Substitutions in a minibinder directed at a TetR-type protein

An arginine on a loop between two helices marks the site examined here, on an HTH tetR-type domain-containing protein from Actinomycetota. All structures were generated by modelling, and all effects on binding were calculated from them rather than measured.

Target sequence: MGTEPGLRERKKQQTRQSIADTARALFAERGFDRVTVAEVARAANVSEATVFNYFPTKEDLVFSGLEAFETALVGAVRDRAPGESVAAAFGRFVAQPRGLLRTADPETVRELAGITRVITESPALLARERQIFDRYTRALAGLIAEETRARPDDVVPWVVANALIGVHRALLDYARRQVHAGRTGPGLARAVRARADRAIAALEQGLADLGAR

Starting 64-residue minibinder: MSSSFADRLRELLDDGEISPEEHDLTYFFALFGGLSFDEDDDSDDPASRAFRSAYRKIRRRARR

Modelled complex:
């Protein structure tokens, strides 16, 4: 086991994150539409070609963690406790109180709200976010289909995945509205968890009869 | 740009205190995909572990 291969891989990831962080800072300052990839490249001290090697589209500069999040989401459901339903595991993953929302200082909260506003004010970024949620839906549907040994034409895994991702989208939308209205802290975290619990409970009630065999 | 969370998280990455994966997950959870992790929560999935690890390190540095 050599540290050299791990170090090289780590440095590549650090470069990728440097480009993403540089872009996010520029977007927060000037707005998404007013910053070009060429400007990001200059600010990150790389070529434009290098940026595109890491981020196929300009929108990907904002959503650089999406693959890691997908892996974590699928893993949380796949590795759920014996007896725990898919819906319960999913709800636990997306509804966990964010330590950041509970303990972040006001300056950090304002920083995060700023870039969130960049996203919600950009039609291009909202369109990309919808594509990301569709990607998560496909990954979750694939996992459900695999675990239930569903036939290739069975639509139930897709329906279940869409319902669960719909919960995630609703919670994100709720949290963003609260943050934009200046509401943060442990109260927000509790409100999000309560809403997640209600949504998951409703889905589990509706889905229990479908999967009871 | 003021402080702070992003700068502190990046410093941890540059100092080798967190992995690129931990950095990505923490930042992505903070901005787009997650709502938070309770640092007292003992959930064992990779995202929860990565977030808790990075967040504890940020907090230790901030207390100084």
């Amino acid at each position: 086991m050599g540290t050299e291969p791990g170090l090289r891989e780590r440095k590549k990831q650090q470069t990728r994150q440097s480009i993403a962080d540089t872009a996010r800072a520029l977007f927060a300052e000037r707005g998404f539409d007013r910053v070009t990839v060429a400007e990001v490249a200059r600010a990150a001290n790389v070529s434009e070609a290098t940026v595109f090697n890491y981020f196929p589209t300009k929108e990907d500069l904002v959503f650089s963690g999406l693959e890691a999040f997908e892996t974590a989401l699928v893993g949380a459901v796949r590795d759920r406790a014996p007896g725990e339903s898919v819906a319960a595991a999913f709800g636990r993953f997306v509804a966990q109180p964010r330590g950041l929302l509970r303990t972040a200082d006001p300056e950090t909260v304002r920083e995060l709200a700023g870039i969130t506003r960049v996203i919600t004010e950009s039609p291009a970024l909202l369109a990309r976010e919808r594509q990301i949620f569709d990607r998560y839906t496909r990954a979750l549907a694939g996992l459900i289909a695999e675990e239930t040994r569903a036939r290739p034409d069975d639509v139930v895994p897709w329906v279940v995945a869409n319902a669960l991702i719909g919960v995630h989208r609703a919670l994100l939308d709720y949290a963003r509205r609260q943050v934009h209205a200046g509401r943060t802290g442990p109260g927000l975290a509790r409100a999000v968890r309560a809403r997640a619990d209600r949504a998951i409970a409703a889905l589990e009630q509706g889905l229990a009869d479908l999967g009871a065999r | 740009m003021s402080s702070s969370f992003a700068d502190r998280l990046r410093e941890l990455l540059d100092d080798g205190e967190i992995s690129p994966e931990e950095h990505d997950l923490t930042y992505f959870f903070a901005l787009f995909g997650g709502l938070s992790f309770d640092e007292d929560d003992d959930s064992d999935d990779p995202a929860s572990r990565a977030f808790r690890s990075a967040y504890r390190k940020i907090r230790r540095r901030a207390r100084r």

That arginine is target Arg98. The starting binder could not be placed reliably on the target. Each variant was made from the best design then available, termed the parent sequence, and compared with it.

Changing leucine 13 to phenylalanine in binder helix 1 and phenylalanine 32 to tyrosine in helix 2 greatly increased predicted affinity. A defined complex emerged, with Phe13 against target Gln13 and Gln14 and its backbone hydrogen-bonded to target Arg10. Tyr32 lay among target Leu66, Phe69, Phe133 and Leu172 and hydrogen-bonded to Glu129. A hydroxyl-bearing ring plausibly suits a hydrophobic pocket containing a carboxylate, although neither substitution was tested alone. Both entered the parent sequence.

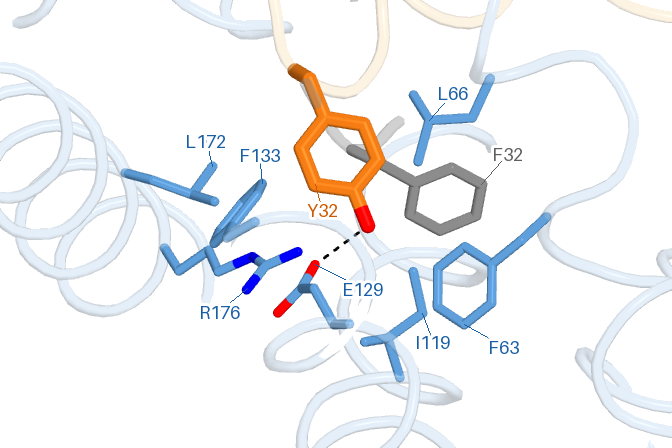
Phenylalanine 32 to tyrosine, with the old side chain gray, the new one orange, and target residues including Leu66, Glu129 and Phe133 blue. Throughout, dashed lines are the polar contacts of just the one model drawn; the text counts only contacts that most of the models share.

The variant combining phenylalanine 28 to tyrosine in helix 2 with leucine 35 to phenylalanine in the following loop underperformed in silico. Tyr28 kept most of the earlier packing along target residues 63 to 66 and added hydrogen bonds to target Arg24 and the Val62 backbone. Phe35 reached target Leu101, Ala175 and Val179, but the backbone hydrogen bond from Leu35 to target Pro97 disappeared, as did that from Phe13 to target Arg10. These losses may have outweighed the gains.

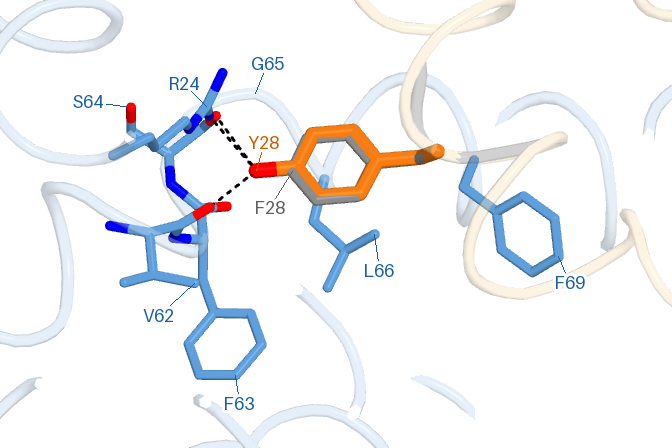
Phenylalanine 28 to tyrosine, beside target Arg24, Val62, Phe63 and Leu66.

Two loop substitutions, glycine 16 to aspartate and aspartate 38 to tryptophan, were together strongly disfavored by the calculation. The original residues had only grazed target Arg10 and Arg102, respectively, yet the variant had no reliable placement. Such marginal contacts do not explain the result; losing a flexible glycine may have strained the binder's turn.

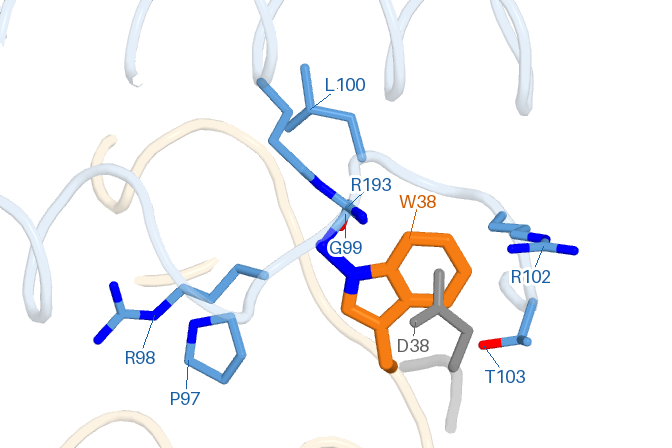
Aspartate 38 to tryptophan, with target Arg98, Arg102 and Arg193.

Replacing aspartate 24 with lysine and leucine 31 with phenylalanine, both in helix 2, was predicted to weaken binding. The binder shifted: position 24 moved from target Gly65 to Arg16, and position 31 from target Ile115 to Leu100 and Glu111. Binder Phe5 also lost its packing against target Thr108 and Leu112. Either a positive charge near an arginine or the bulkier ring could have caused the displacement.

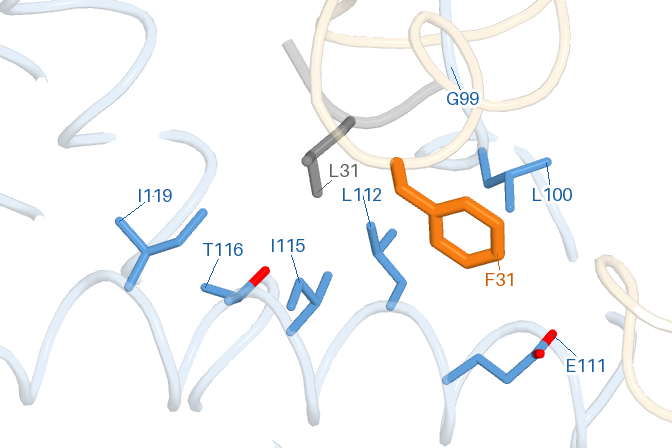
Leucine 31 to phenylalanine, with target Leu100, Glu111 and Ile115.

Predicted affinity fell sharply with phenylalanine 5 to tyrosine in helix 1 and arginine 59 to valine in helix 3. Phe5 had rested on target Thr108 and Leu112, whereas Arg59 had scarcely reached target Thr103. No well-defined complex remained. Burying a hydroxyl may have been costly, as may placing a β-branched valine in a helix.

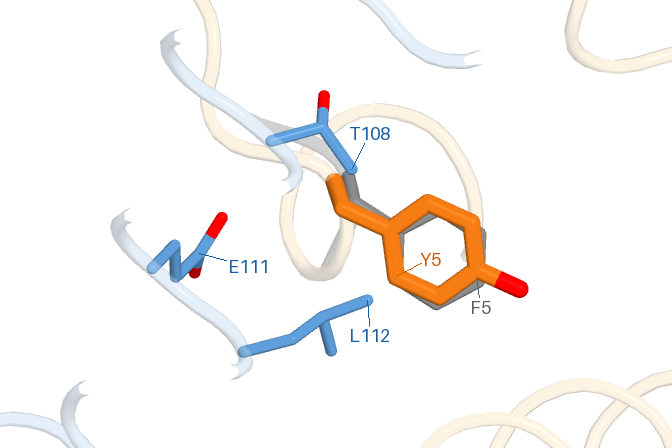
Phenylalanine 5 to tyrosine, with target Thr108, Glu111 and Leu112.

Histidine 23 to serine, alone in helix 2, was expected to hurt binding severely. His23 had leaned against target Gln17, and without it the binder's position became uncertain. Serine was probably too short to preserve that contact and may also have supported the helix less well.

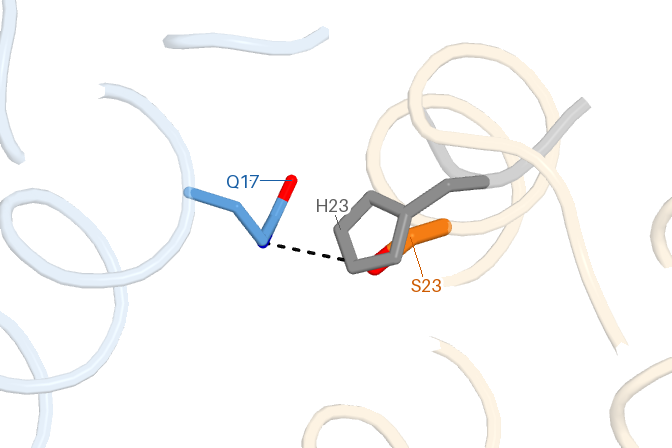
Histidine 23 to serine, with target Gln17.

The helix 2 pair aspartate 24 to serine and tyrosine 27 to asparagine underperformed by a wide margin in silico. Asp24 had contacted target Gly65 and Tyr27 had lain against target Arg24, but the variant could not be placed with confidence. Aromatic rings offer arginine a broad surface that asparagine cannot match, which may account for part of the loss.

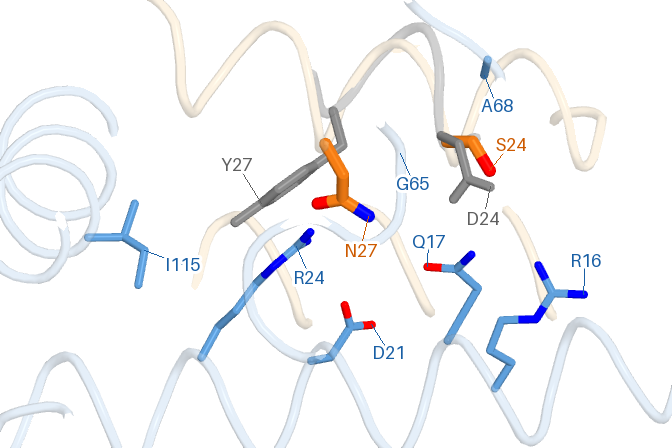
Aspartate 24 to serine and tyrosine 27 to asparagine, with target Arg16, Arg24 and Gly65.

The calculation strongly disfavored phenylalanine 29 to valine in helix 2. Phe29 had fitted against target Phe69, Ala72 and Phe93, whereas valine reached Phe69 and Arg98. Binder Tyr32 also lost contact with target Leu66. Despite gains elsewhere, the smaller side chain apparently left this hydrophobic patch underfilled.

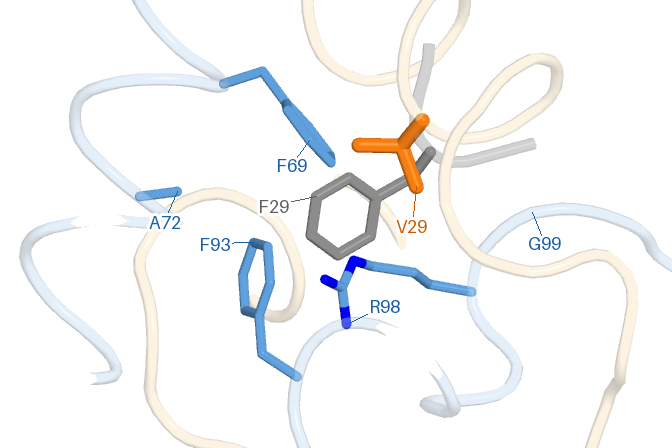
Phenylalanine 29 to valine, with target Phe69, Ala72, Phe93 and Arg98.

Phenylalanine 28 to tryptophan in helix 2 was predicted to strengthen binding. Trp28 retained packing against target Phe63, Gly65 and Leu66, extended to Phe69, and hydrogen-bonded to the Ser64 backbone. Binder Phe13 additionally reached target Gln17. The indole probably suited this surface by combining a larger ring system with a hydrogen-bond donor, and the variant became the parent sequence.

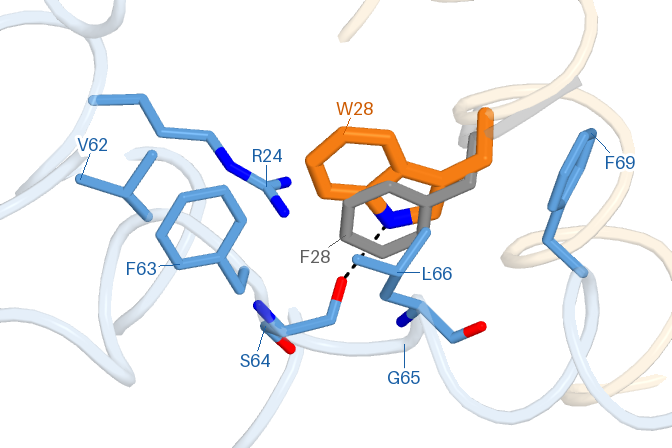
Phenylalanine 28 to tryptophan, with target Phe63, Ser64, Leu66 and Phe69.

With tyrosine 27 to histidine, also in helix 2, predicted affinity decreased steeply. Tyr27 had both packed against and hydrogen-bonded to target Arg24, and no dependable binding mode survived its replacement. Together with the earlier asparagine variant, this suggested that a shorter polar side chain, even an aromatic one, could not supply tyrosine's reach.

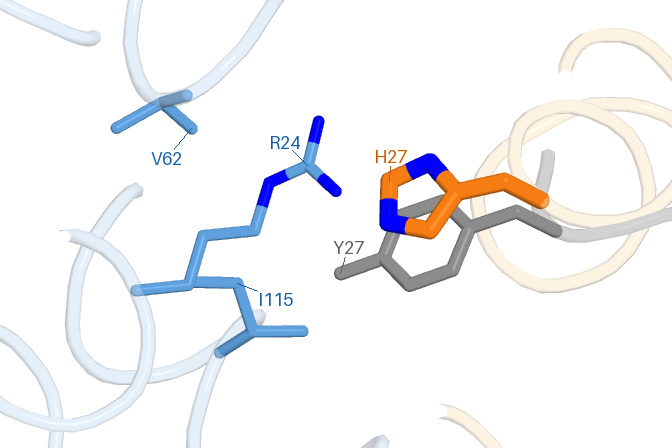
Tyrosine 27 to histidine, with target Arg24, Val62 and Ile115.

Phenylalanine 37 to aspartate in the loop after helix 2, with tyrosine 55 to phenylalanine in helix 3, left predicted affinity about the same. Phe37 had covered target Gly99, Leu100 and Leu101; Asp37 contacted Leu101 and hydrogen-bonded to the target Arg102 backbone. Position 55 kept target Leu100 and added Leu101, while binder Asp38 gained a salt bridge to target Arg193. These gains may have offset the lost packing. The parent sequence was retained.

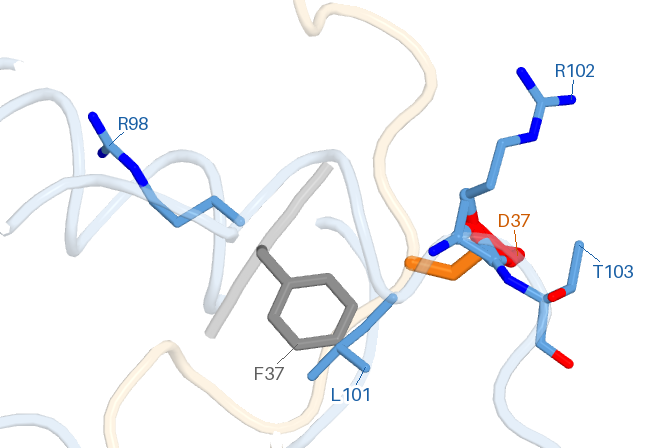
Phenylalanine 37 to aspartate, with the old binder laid onto the new pose near target Leu101 and Arg102.

Glycine 34 to asparagine and phenylalanine 37 to tryptophan, in the same loop, were together essentially neutral in silico. Gly34 had only brushed target Leu101, whereas Asn34 hydrogen-bonded to the target Gly99 backbone. Trp37 exchanged target Gly99 and Leu100 for Arg102, Gly185 and Pro186. This loop seemed to accommodate several comparable arrangements, and neither substitution was carried forward.

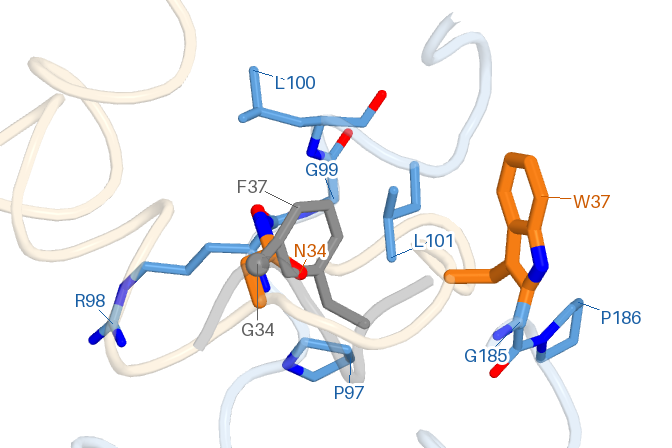
Phenylalanine 37 to tryptophan and glycine 34 to asparagine, with target Gly99, Leu101 and Pro186.

Aspartate 14 to proline in helix 1, combined with phenylalanine 51 to histidine in helix 3, was predicted to weaken binding greatly. Asp14 had hydrogen-bonded to target Gln14 and, through its backbone, to target Arg10, while Phe51 had rested against target Arg98. The variant lacked a reliable pose. Proline may have distorted the helix, although a contribution from histidine could not be excluded.

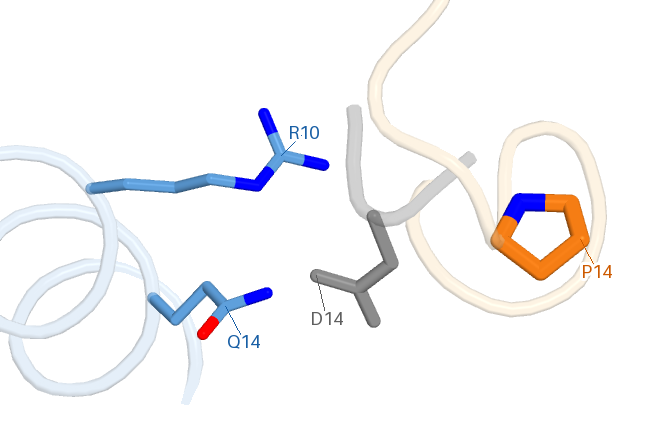
Aspartate 14 to proline, with the variant laid onto the earlier design's pose near target Arg10 and Gln14.

The variant with glycine 33 to glutamine in helix 2 and tyrosine 55 to leucine in helix 3 outperformed the parent sequence in silico. Gly33 had made no consistent contact, but Gln33 packed against target Phe69 and hydrogen-bonded to target Arg98 and the Phe93 backbone. Arg98 also gained a salt bridge with binder Asp41 and a hydrogen bond with binder Ser48. Leu55 preserved the contact with target Leu100. The contacts suggested that glutamine filled a gap with suitable polar groups, but its effect was not isolated. Both substitutions were carried forward.

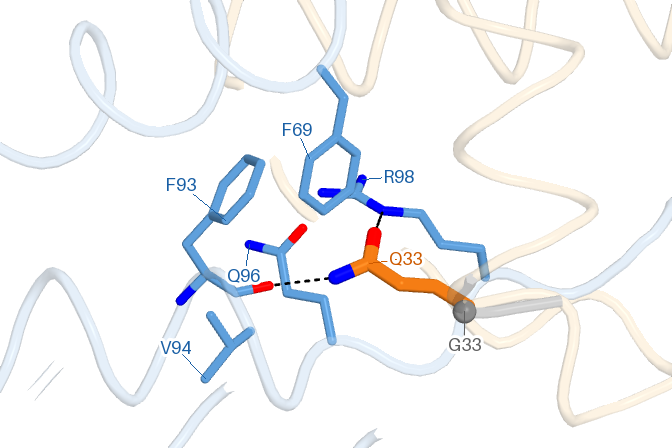
Glycine 33 to glutamine, with target Phe69, Phe93 and Arg98.

Phenylalanine 29 to glutamate in helix 2 produced a large decrease in predicted affinity. Glu29 formed a salt bridge with target Arg98 and still touched Phe69, but lost Ala72 and Phe93. Binder Phe13 and Asp14 also lost their backbone hydrogen bonds to target Arg10. As with valine, the likely cost was incomplete hydrophobic packing, which a charge pair apparently could not offset.

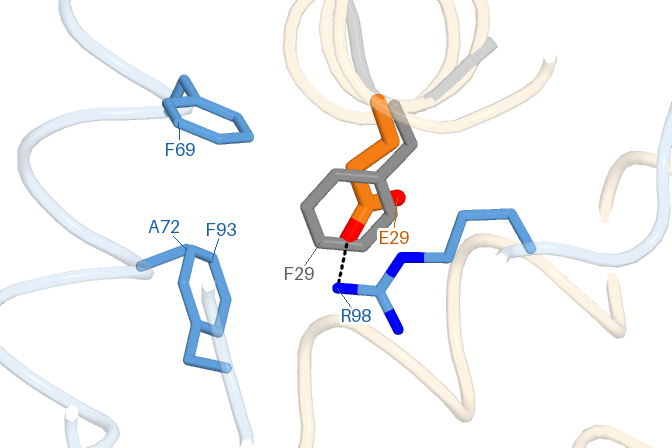
Phenylalanine 29 to glutamate, with target Phe69, Ala72, Phe93 and Arg98.

The best design overall therefore carried leucine 13 to phenylalanine, phenylalanine 28 to tryptophan, phenylalanine 32 to tyrosine, glycine 33 to glutamine and tyrosine 55 to leucine. The calculation strongly favored it over the starting binder, and its interface was modelled with confidence.

Final sequence: MSSSFADRLRELFDDGEISPEEHDLTYWFALYQGLSFDEDDDSDDPASRAFRSALRKIRRRARR

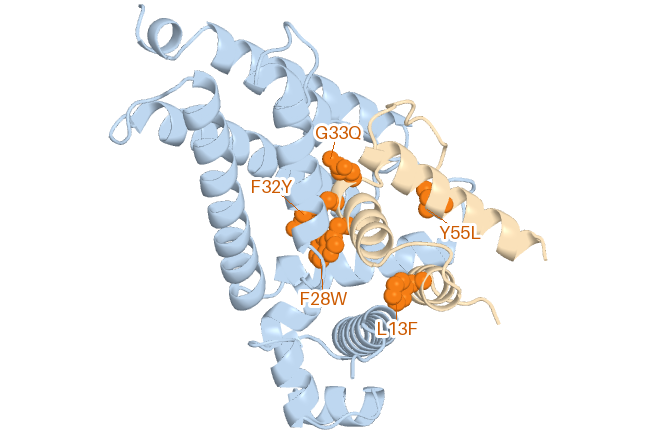
The whole final complex, with the target pale blue, the binder pale orange and side chains that differ from the start as orange spheres.

The predictions favored an interface built on the aromatic residues of binder helix 2: tyrosine at 27 against target Arg24, tryptophan at 28 along target Phe63 to Leu66, phenylalanine at 29 against target Phe69 and Phe93, and tyrosine at 32 reaching target Glu129. In the favored design, binder Gln33, Asp41 and Ser48 gave target Arg98 polar partners, and binder Phe51 offered it a ring. Binder Phe13, Asp14 and His23 engaged the target helix spanning Arg10 to Gln17, while binder Phe5 covered target Thr108 and Leu112.

Binder positions 34, 37 and 55 tolerated change in the combinations tried. The predictions argued against shortening the side chains at 23 or 27, or placing a small or acidic residue at 29. On the less direct evidence of paired substitutions, they also discouraged tyrosine at 5, proline at 14, lysine at 24 and added bulk at 31. New hydrogen bonds or salt bridges did not assure higher predicted affinity when existing packing or backbone contacts were lost.